# Mutating an antibody Fv against a Clostridium phage protein

The target is a phage protein from Clostridium.

Target sequence: MLDNVFETIVIGSNTEFLDIPEKDFFSNYDRLDIESAQSFAEKYFSMREKNGTPYVKDIKIDNSIHRVKIIVDVYKKKDEDIENSFISMSDEI

Starting Fv, numbered sequentially along each chain: VH: EVQLVESGGGLVKPGGSLRLSCAASGFTFSDYNMHWVRQAPGKGLEWVSSISSRRGTTYYADSVKGRFTISRDNSGNSLFLQMNSLRVEDTAVYYCARETNDYGGGTLSYRLENWGQGTLVTVSS VL: QSVLTQTPSASGTPGQRVTISCSGSRSNIGLYGVYWFQQFPGAAPQLLIYRNDERPSGVPARFSGSKSDTSASLAISGLRSEDEAHYYCAAYDNSLRRTVFGGGTKVTVL

Folding the sequences together gives this model.
Amino acid sequence: MLDNVFETIVIGSNTEFLDIPEKDFFSNYDRLDIESAQSFAEKYFSMREKNGTPYVKDIKIDNSIHRVKIIVDVYKKKDEDIENSFISMSDEI
Amino acid sequence: EVQLVESGGGLVKPGGSLRLSCAASGFTFSDYNMHWVRQAPGKGLEWVSSISSRRGTTYYADSVKGRFTISRDNSGNSLFLQMNSLRVEDTAVYYCARETNDYGGGTLSYRLENWGQGTLVTVSS
Amino acid sequence: QSVLTQTPSASGTPGQRVTISCSGSRSNIGLYGVYWFQQFPGAAPQLLIYRNDERPSGVPARFSGSKSDTSASLAISGLRSEDEAHYYCAAYDNSLRRTVFGGGTKVTVL
């Protein structure tokens, strides 16, 4: 269910964008609200073994392309990983 | 045509119980989140309780938690509200409502689109 | 104590325009589509406006809605005696995870 998530990392900030197909999001959630978006983001970070803890700050839906957008701030454990600024995540399975 | 018909209201003394029913027709009942909303005489609308379609998750206003129980029978197209330990301030018209969602135009909307005509509950000594 | 704040009353003479305000927050009107109900005495609420400014089939064009930031407005143009009713705004609230309502506006036709 995570194969079609697109990530965008904002260089110079702790902000990430998660872009999910509507169908995939709503197969597991009744509504898009902060709680459901937070649940998705936490599962996504856990299953992809991503460094840091995501906190949802905004949610949007792009109905024209049928995508849900979750905007998170990521707080990392004293992590010196400079490569975060270049990460563009796609399904690696 | 979507129709919702409430029943089970009446006069009851404080501390008593009532069970409200809502008969649904004209749509696939099991697909929709359902709500109870009440309106005290001369007052505004107050959300009471809801039950989700997918998981049957129940939600309650703080004023009714522990006293009211929402349930649904999807095979019988019916929504219920069991009201226990009734108080005078529970006096109201109780409406059954269907929630619909809408993602059009980039606007996220969850609205109470269809309402029944209500059933009156009077709690009085 | 409604979550959304509405003007408590509004009035006009036939043919005039009446505007009703509804004030909310980022957790409700700021994130979700606003809808409006019309309620006549002794009757159930009826959907009047949805998704901020859309009208259901059968609702006259003289009813219009708008939203700006965390506030919403309902306008009734060409006011008629049959428009005398209570009007409620509503939206989903992200923090409460439920529908929230305004306190209602009584429109009087003079």
């Amino acid at each position: 269910m995570l194969d079609n998530v697109f990530e965008t990392i904002v260089i110079g900030s702790n902000t990430e964008f998660l872009d999910i197909p509507e169908k995939d999001f709503f197969s597991n959630y009744d509504r898009l609200d902060i709680e459901s978006a937070q649940s998705f983001a936490e599962k996504y970070f856990s299953m992809r073994e991503k460094n840091g803890t995501p906190y949802v700050k905004d949610i949007k839906i792009d109905n024209s392309i049928h995508r849900v957008k979750i905007i998170v701030d990521v707080y990392k454990k004293k992590d010196e990983d400079i490569e975060n600024s270049f990460i563009s995540m796609s399904d690696e399975i | 045509e979507v129709q919702l018909v409430e029943s089970g209201g009446g006069l009851v003394k404080p501390g008593g119980s009532l069970r409200l029913s809502c008969a649904a027709s004209g749509f696939t009942f099991s697909d929709y989140n359902m709500h109870w909303v009440r309106q005290a005489p001369g007052k505004g609308l107050e959300w009471v309780s809801s039950i989700s379609s997918r998981r049957g998750t129940t939600y309650y206003a703080d004023s009714v938690k522990g006293r009211f129980t929402i349930s649904r029978d999807n095979s019988g197209n019916s929504l219920f509200l069991q009201m226990n330990s009734l108080r005078v301030e529970d006096t109201a018209v109780y409406y059954c409502a269907r929630e619909t969602n809408d993602y059009g135009g980039g606007t996220l909307s969850y609205r109470l689109e269809n309402w029944g005509q209500g059933t009156l509950v009077t709690v009085s000594s | 104590q409604s979550v959304l704040t509405q003007t408590p009353s509004a009035s006009g003479t036939p043919g005039q325009r009446v505007t009703i305000s509804c004030s909310g927050s980022r957790s409700n009107i700021g994130l979700y589509g606003v809808y409006w109900f019309q309620q006549f005495p002794g009757a159930a609420p009826q959907l009047l406006i949805y998704r901020n400014d859309e009208r259901p089939s059968g609702v006259p064009a003289r009813f219009s809605g708008s939203k700006s930031d965390t506030s919403a407005s309902l306008a009734i143009s060409g006011l008629r005696s049959e428009d005398e009713a209570h009007y409620y705004c509503a939206a989903y609230d992200n923090s409460l995870r439920r529908t929230v309502f305004g306190g209602g506006t009584k429109v009087t036709v003079l």

All structures here are computed, and every binding outcome is a prediction drawn from the modeled interface, not a measurement.

1. The first candidate is heavy-chain R55G + light-chain Y92S. R55, in CDR-H2, hydrogen-bonds to the backbone of target N28, while Y92, in CDR-L3, rests against target R31 and D33 and hydrogen-bonds to D33. The pair is predicted to impair binding, and the starting Fv remains the working design. No reliable pose emerges. Both replacements are probably too short to reach the old partners, though their effects cannot be separated.

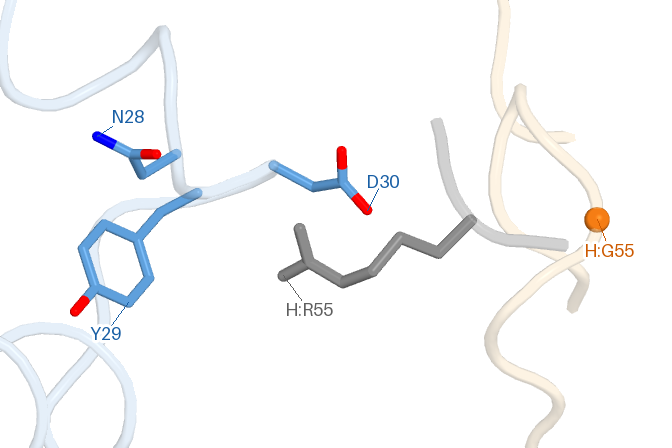
Heavy-chain R55G is superposed near target N28, Y29 and D30, with the old side chain gray, the new one orange and target residues blue. Only one of the repeated predictions is pictured each time, with dashes for its possible hydrogen bonds; only those that persist from model to model count as bonds in the text.

2. Light-chain L31Y + N94S changes CDR-L1 and CDR-L3. L31 has no consistent partner, and N94 lies against target I34, hydrogen-bonding to its backbone. This candidate is more likely to bind, by the model, and becomes the working design. Y31 contacts target I34 and I59 and hydrogen-bonds to D58 and the I59 backbone, while S94 settles against D33. Heavy-chain R55 gains contact with target D30, and light-chain Y32 with D33. Heavy-chain L108 leaves target I61, and light-chain R97 loses its salt bridge to D33. Tyrosine's reach and hydroxyl plausibly help, but neither mutation is tested alone.

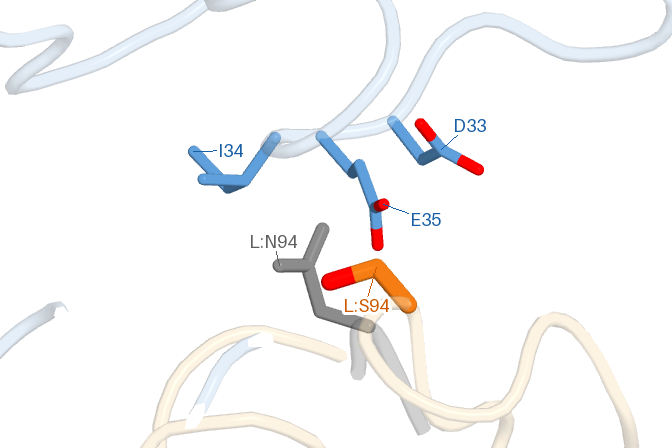
Light-chain N94S is superposed beside target D33, I34 and E35.

3. Heavy-chain T57K + Y59H replaces CDR-H2 residues that each hydrogen-bond to target D30. The combination is predicted to be very harmful and is dropped. The model cannot place this Fv with confidence. Although lysine could pair with an aspartate, D30 may need well-positioned hydroxyls more than a nearby positive charge.

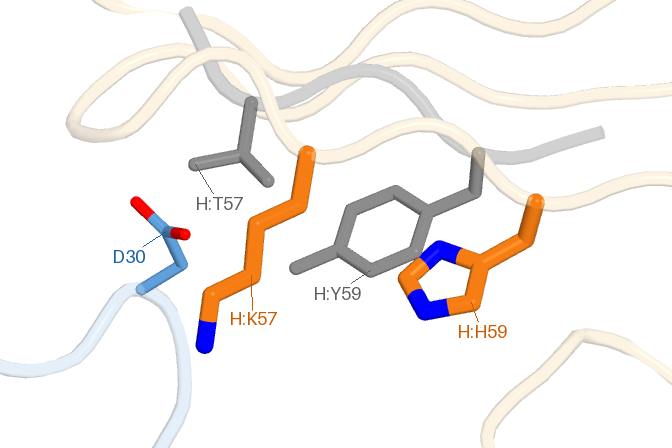
Heavy-chain T57K and Y59H are shown with target D30.

4. Next comes heavy-chain Y110S + light-chain Y92R. Y110, in CDR-H3, lies against target R31 and L32 and hydrogen-bonds to the L32 backbone. Y92 contacts R31 and bonds to D33. Together the mutations are predicted to destabilize the complex severely, so both tyrosines stay. There is no dependable pose to inspect. The likely cost is the loss of the rings around target R31, perhaps with added repulsion from the new arginine.

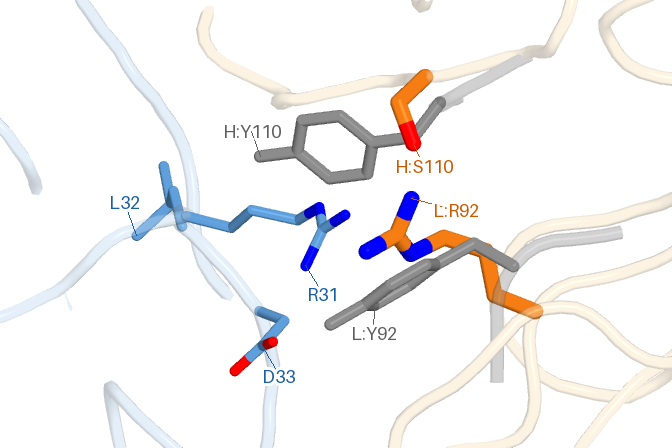
Light-chain Y92R and heavy-chain Y110S are superposed around target R31, L32 and D33.

5. In heavy-chain R54Y + light-chain S94R, the outgoing CDR-H2 arginine touches target F26 and the serine touches D33. The model rates this candidate less likely to bind, and it is set aside. Y54 contacts target K23 and F26, and R94 forms a salt bridge with E35. However, the pose shifts, and light-chain Y31 loses its hold on target I34, D58 and the I59 backbone. The new contacts seem not to repay that loss.

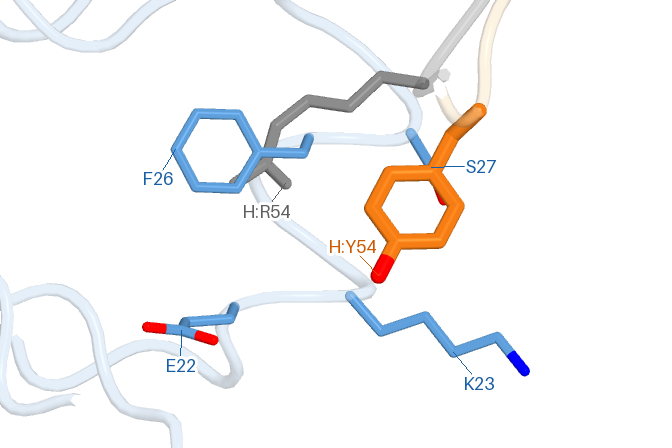
Heavy-chain R54Y is superposed near target E22, K23, F26 and S27.

6. Heavy-chain N33S shortens a CDR-H1 residue that only grazes target R31. A large impairment of binding is predicted, and N33 is kept. No convincing pose is found. So faint a contact does not explain the result, although the asparagine may support neighboring binder loops.

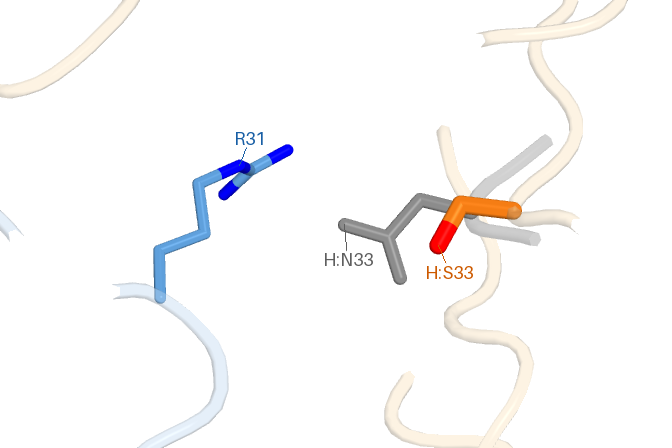
Heavy-chain N33S is superposed next to target R31.

7. This candidate combines heavy-chain E99W + light-chain Y31F. E99, in CDR-H3, forms a salt bridge with target R31. Y31 touches target I34 and I59 and hydrogen-bonds to D58 and the I59 backbone. By the model, the candidate is far less likely to bind, leaving the working design unchanged. Its placement is uncertain. Tryptophan removes the charge facing R31 and adds bulk, while phenylalanine lacks tyrosine's hydroxyl, so either could contribute.

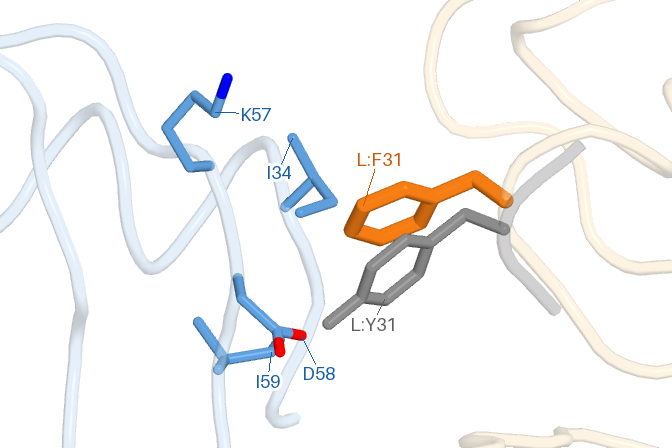
Light-chain Y31F is superposed among target I34, K57, D58 and I59.

8. Heavy-chain R55F + L108I alters CDR-H2 and CDR-H3. R55 now runs along target N28, Y29 and D30, with a hydrogen bond to the N28 backbone and a salt bridge to D30. L108 touches target I59. The pair is predicted to improve binding, and both mutations enter the working design. F55 covers target S27 through D30 and makes a backbone hydrogen bond to D30, while I108 contacts L32 as well as I59. Heavy-chain Y59 loses its bond to D30, and light-chain Y31 stops packing against I59. Broader nonpolar packing may outweigh the lost polar contacts, with the credit belonging to the pair.

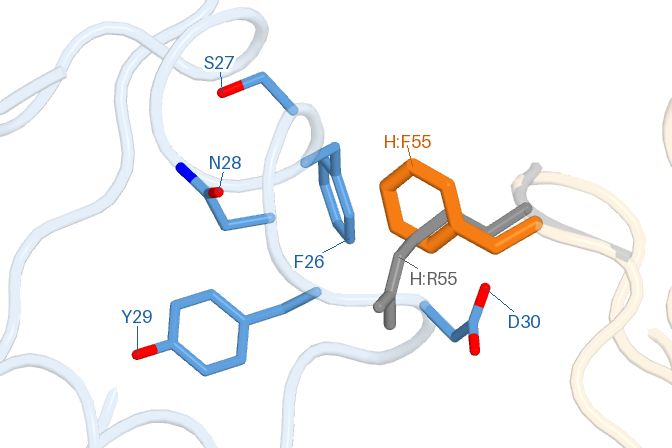
Heavy-chain R55F is shown along target F26, S27, N28, Y29 and D30.

9. Light-chain R97S replaces a CDR-L3 arginine that leans on target E35 and forms a salt bridge with it. The mutation is predicted to be helpful and is carried forward. S97 merely brushes target R31, so new contacts do not account for the gain. Possibly the salt bridge is worth little, and removing a bulky positive side chain near R31 eases crowding or repulsion.

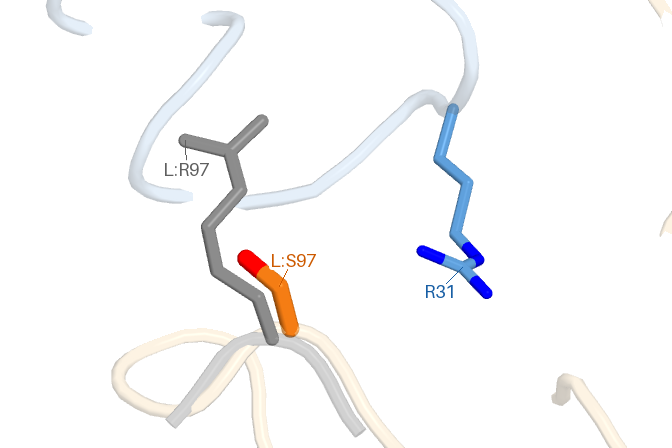
Light-chain R97S is superposed near target R31.

10. Light-chain Y32M acts on a CDR-L1 tyrosine that sits against target D33 and hydrogen-bonds to the I34 backbone. The model predicts a strongly destabilized complex, and Y32 stays. The candidate has no trustworthy pose. Methionine offers neither a rigid ring nor a hydroxyl, which probably makes it a poor match for this polar patch.

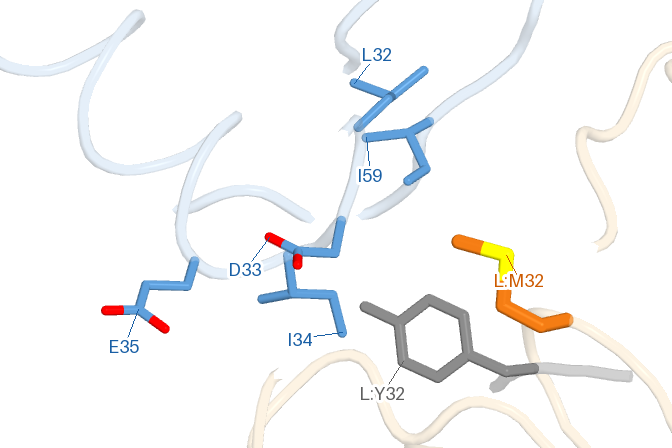
Light-chain Y32M is shown with target L32, D33, I34, E35 and I59.

11. Light-chain S95T adds a methyl group to a CDR-L3 residue in marginal contact with target E35. It is predicted to be harmless but no help, so the working design keeps S95. T95 is just as peripheral, and heavy-chain F55 loses contact with target S27. The position appears to tolerate either small hydroxyl side chain.

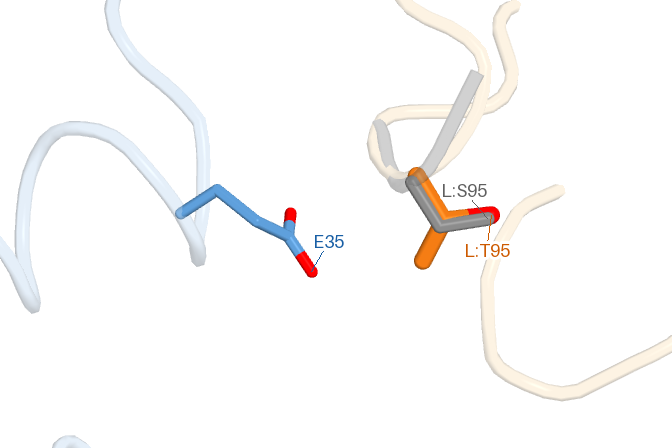
Light-chain S95T is shown beside target E35.

12. Heavy-chain Y103F + light-chain Y31D changes a CDR-H3 tyrosine that touches target I61, along with the tyrosine that contacts I34 and bonds to D58 and the I59 backbone. The mutations are predicted to impair binding greatly, and neither is retained. In a shifted pose, F103 reaches target F26, I61 and N63, but D31 finds no lasting partner. Heavy-chain R54 also leaves target D30, and F55 leaves S27. A short, acidic residue facing target D58 is the likelier problem, though Y103F is not tested separately.

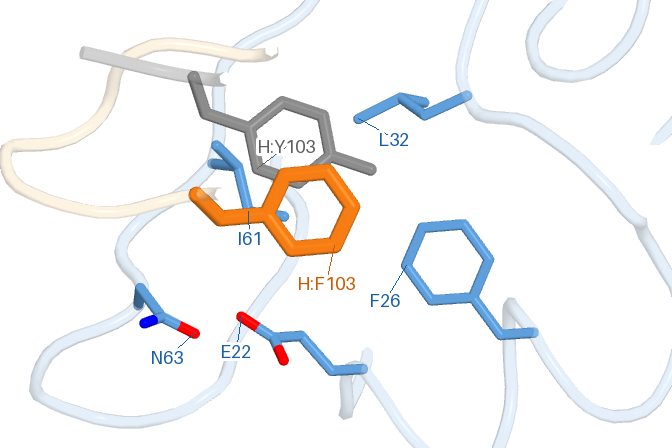
Heavy-chain Y103F is shown among target E22, F26, L32, I61 and N63.

13. Heavy-chain G106D + light-chain Y32M pairs a change at a CDR-H3 glycine, which has no regular target contact, with replacement of the tyrosine at target D33 and I34. This Fv is much less likely to bind, by the model, and is discarded. No clear pose results. Y32M alone has a similar effect in candidate 10, so little can be inferred about G106D.

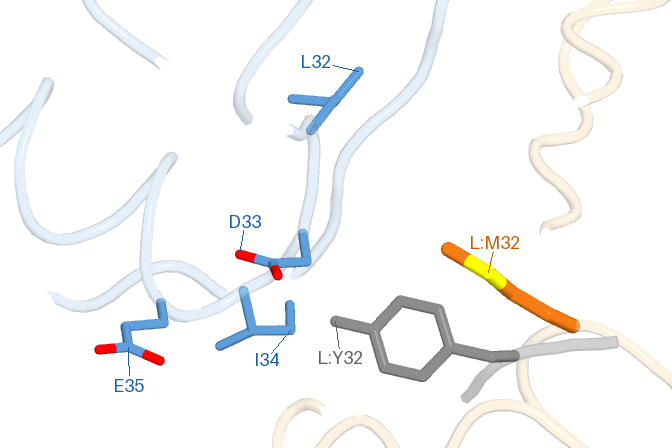
Light-chain Y32M is shown near target L32, D33, I34 and E35.

14. Light-chain Y92G removes the side chain that spans target R31 and D33 and hydrogen-bonds to D33. The prediction is that this is highly harmful, so Y92 remains. The model settles on no firm pose. With the position now mutated alone, the tyrosine itself appears important. Serine and arginine in candidates 1 and 4 likewise lack its combination of ring and hydroxyl.

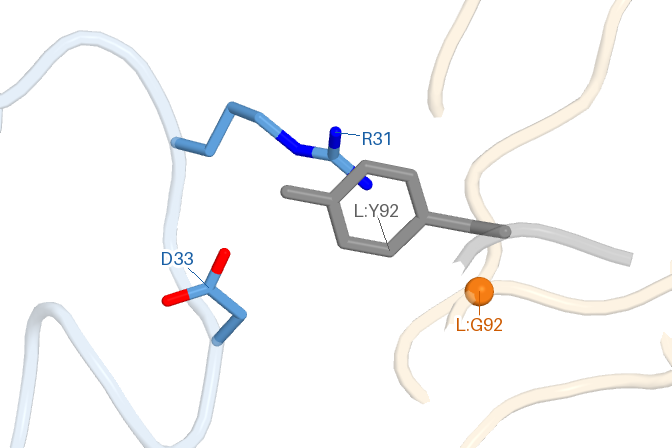
Light-chain Y92G is shown with target R31 and D33.

15. Heavy-chain S52V changes a CDR-H2 serine that sits against target D30 and hydrogen-bonds to it. Valine is predicted to destabilize the complex badly and is not adopted. The Fv cannot be positioned reliably. A branched, nonpolar side chain would probably crowd the carboxylate while depriving it of a hydrogen bond.

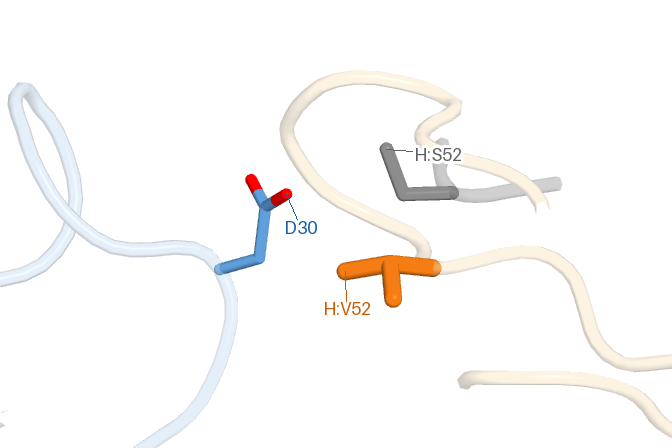
Heavy-chain S52V is shown next to target D30.

16. Heavy-chain R54T shortens the arginine that now contacts target F26 and D30. Binding is predicted to be sharply impaired, and R54 is retained. The Fv takes a different pose, with T54 against target I71. Threonine probably cannot span F26 and D30. The tyrosine in candidate 5 reaches F26, but it too lacks arginine's positive charge near the aspartate.

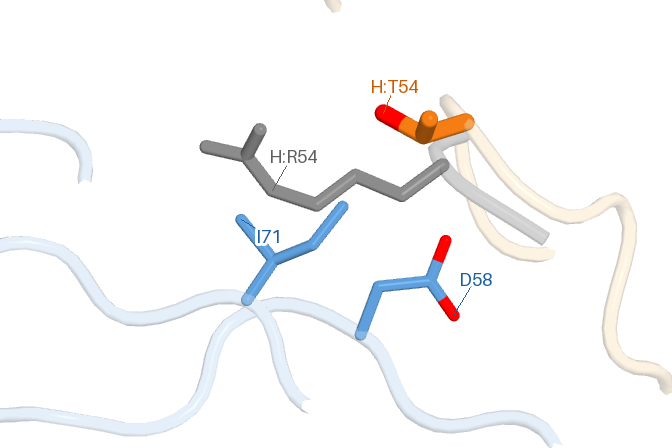
Heavy-chain R54T is superposed near target D58 and I71.

17. Heavy-chain F55K replaces the ring lying across target S27, N28, Y29 and D30. By the model, the candidate is far less likely to bind, so F55 stays. No credible pose is obtained. Since arginine is accommodated here earlier, positive charge alone is an unlikely cause. Phenylalanine and arginine both end in a flat group that can lie along the target, which lysine and the glycine of candidate 1 lack.

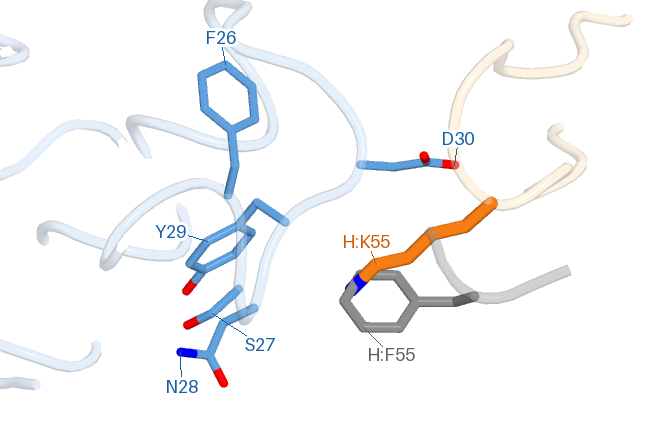
Heavy-chain F55K is shown with target F26, S27, N28, Y29 and D30.

The best design overall is candidate 9, which carries heavy-chain R55F + L108I and light-chain L31Y + N94S + R97S. It is predicted to be far more likely to bind than the starting Fv, although confidence in its modeled interface is only moderate.

Final sequence: VH: EVQLVESGGGLVKPGGSLRLSCAASGFTFSDYNMHWVRQAPGKGLEWVSSISSRFGTTYYADSVKGRFTISRDNSGNSLFLQMNSLRVEDTAVYYCARETNDYGGGTISYRLENWGQGTLVTVSS VL: QSVLTQTPSASGTPGQRVTISCSGSRSNIGYYGVYWFQQFPGAAPQLLIYRNDERPSGVPARFSGSKSDTSASLAISGLRSEDEAHYYCAAYDSSLSRTVFGGGTKVTVL

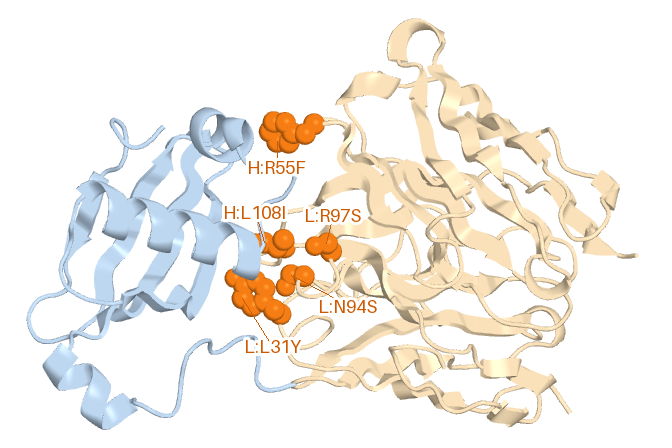
The whole final complex has the target in pale blue, the binder in pale orange and the side chains that differ from the start as orange spheres.

The predictions favor a binder that follows the target's D30–D33 loop closely. At target D30 they favor a small hydrogen-bond donor, heavy-chain S52, flanked by the long R54 reaching to F26 and the flat F55 covering S27 through D30. Target R31 is met by the negative charge of heavy-chain E99 and the rings of heavy-chain Y110 and light-chain Y92. Around target D33, tyrosines are preferred: light-chain Y92 bonds to its side chain, while heavy-chain Y110 and light-chain Y32 bond to the backbone on either side. The small light-chain S94 fits alongside.

Target L32, I59 and I61 take hydrophobic contacts from heavy-chain I108 and Y103. Light-chain Y31 ties target I34 to D58 and I59 with its ring and hydrogen bonds, and light-chain R26 adds a contact with target I93 that no candidate tests. Support for E99, Y103, I108, Y110 and Y31 comes only from paired mutations and modeled contacts, so it is less direct.

The predictions argue against removing the tyrosines around target D33, putting valine at heavy-chain 52, threonine at 54 or lysine at 55, and probably against placing an acid opposite target D58. Heavy-chain N33 is best kept despite its slight contact, as is the T57 and Y59 pair. Although the target site is acidic, added positive charge brings no predicted gain in these candidates, and serine at light-chain 97 is favored over an arginine that pairs with target E35.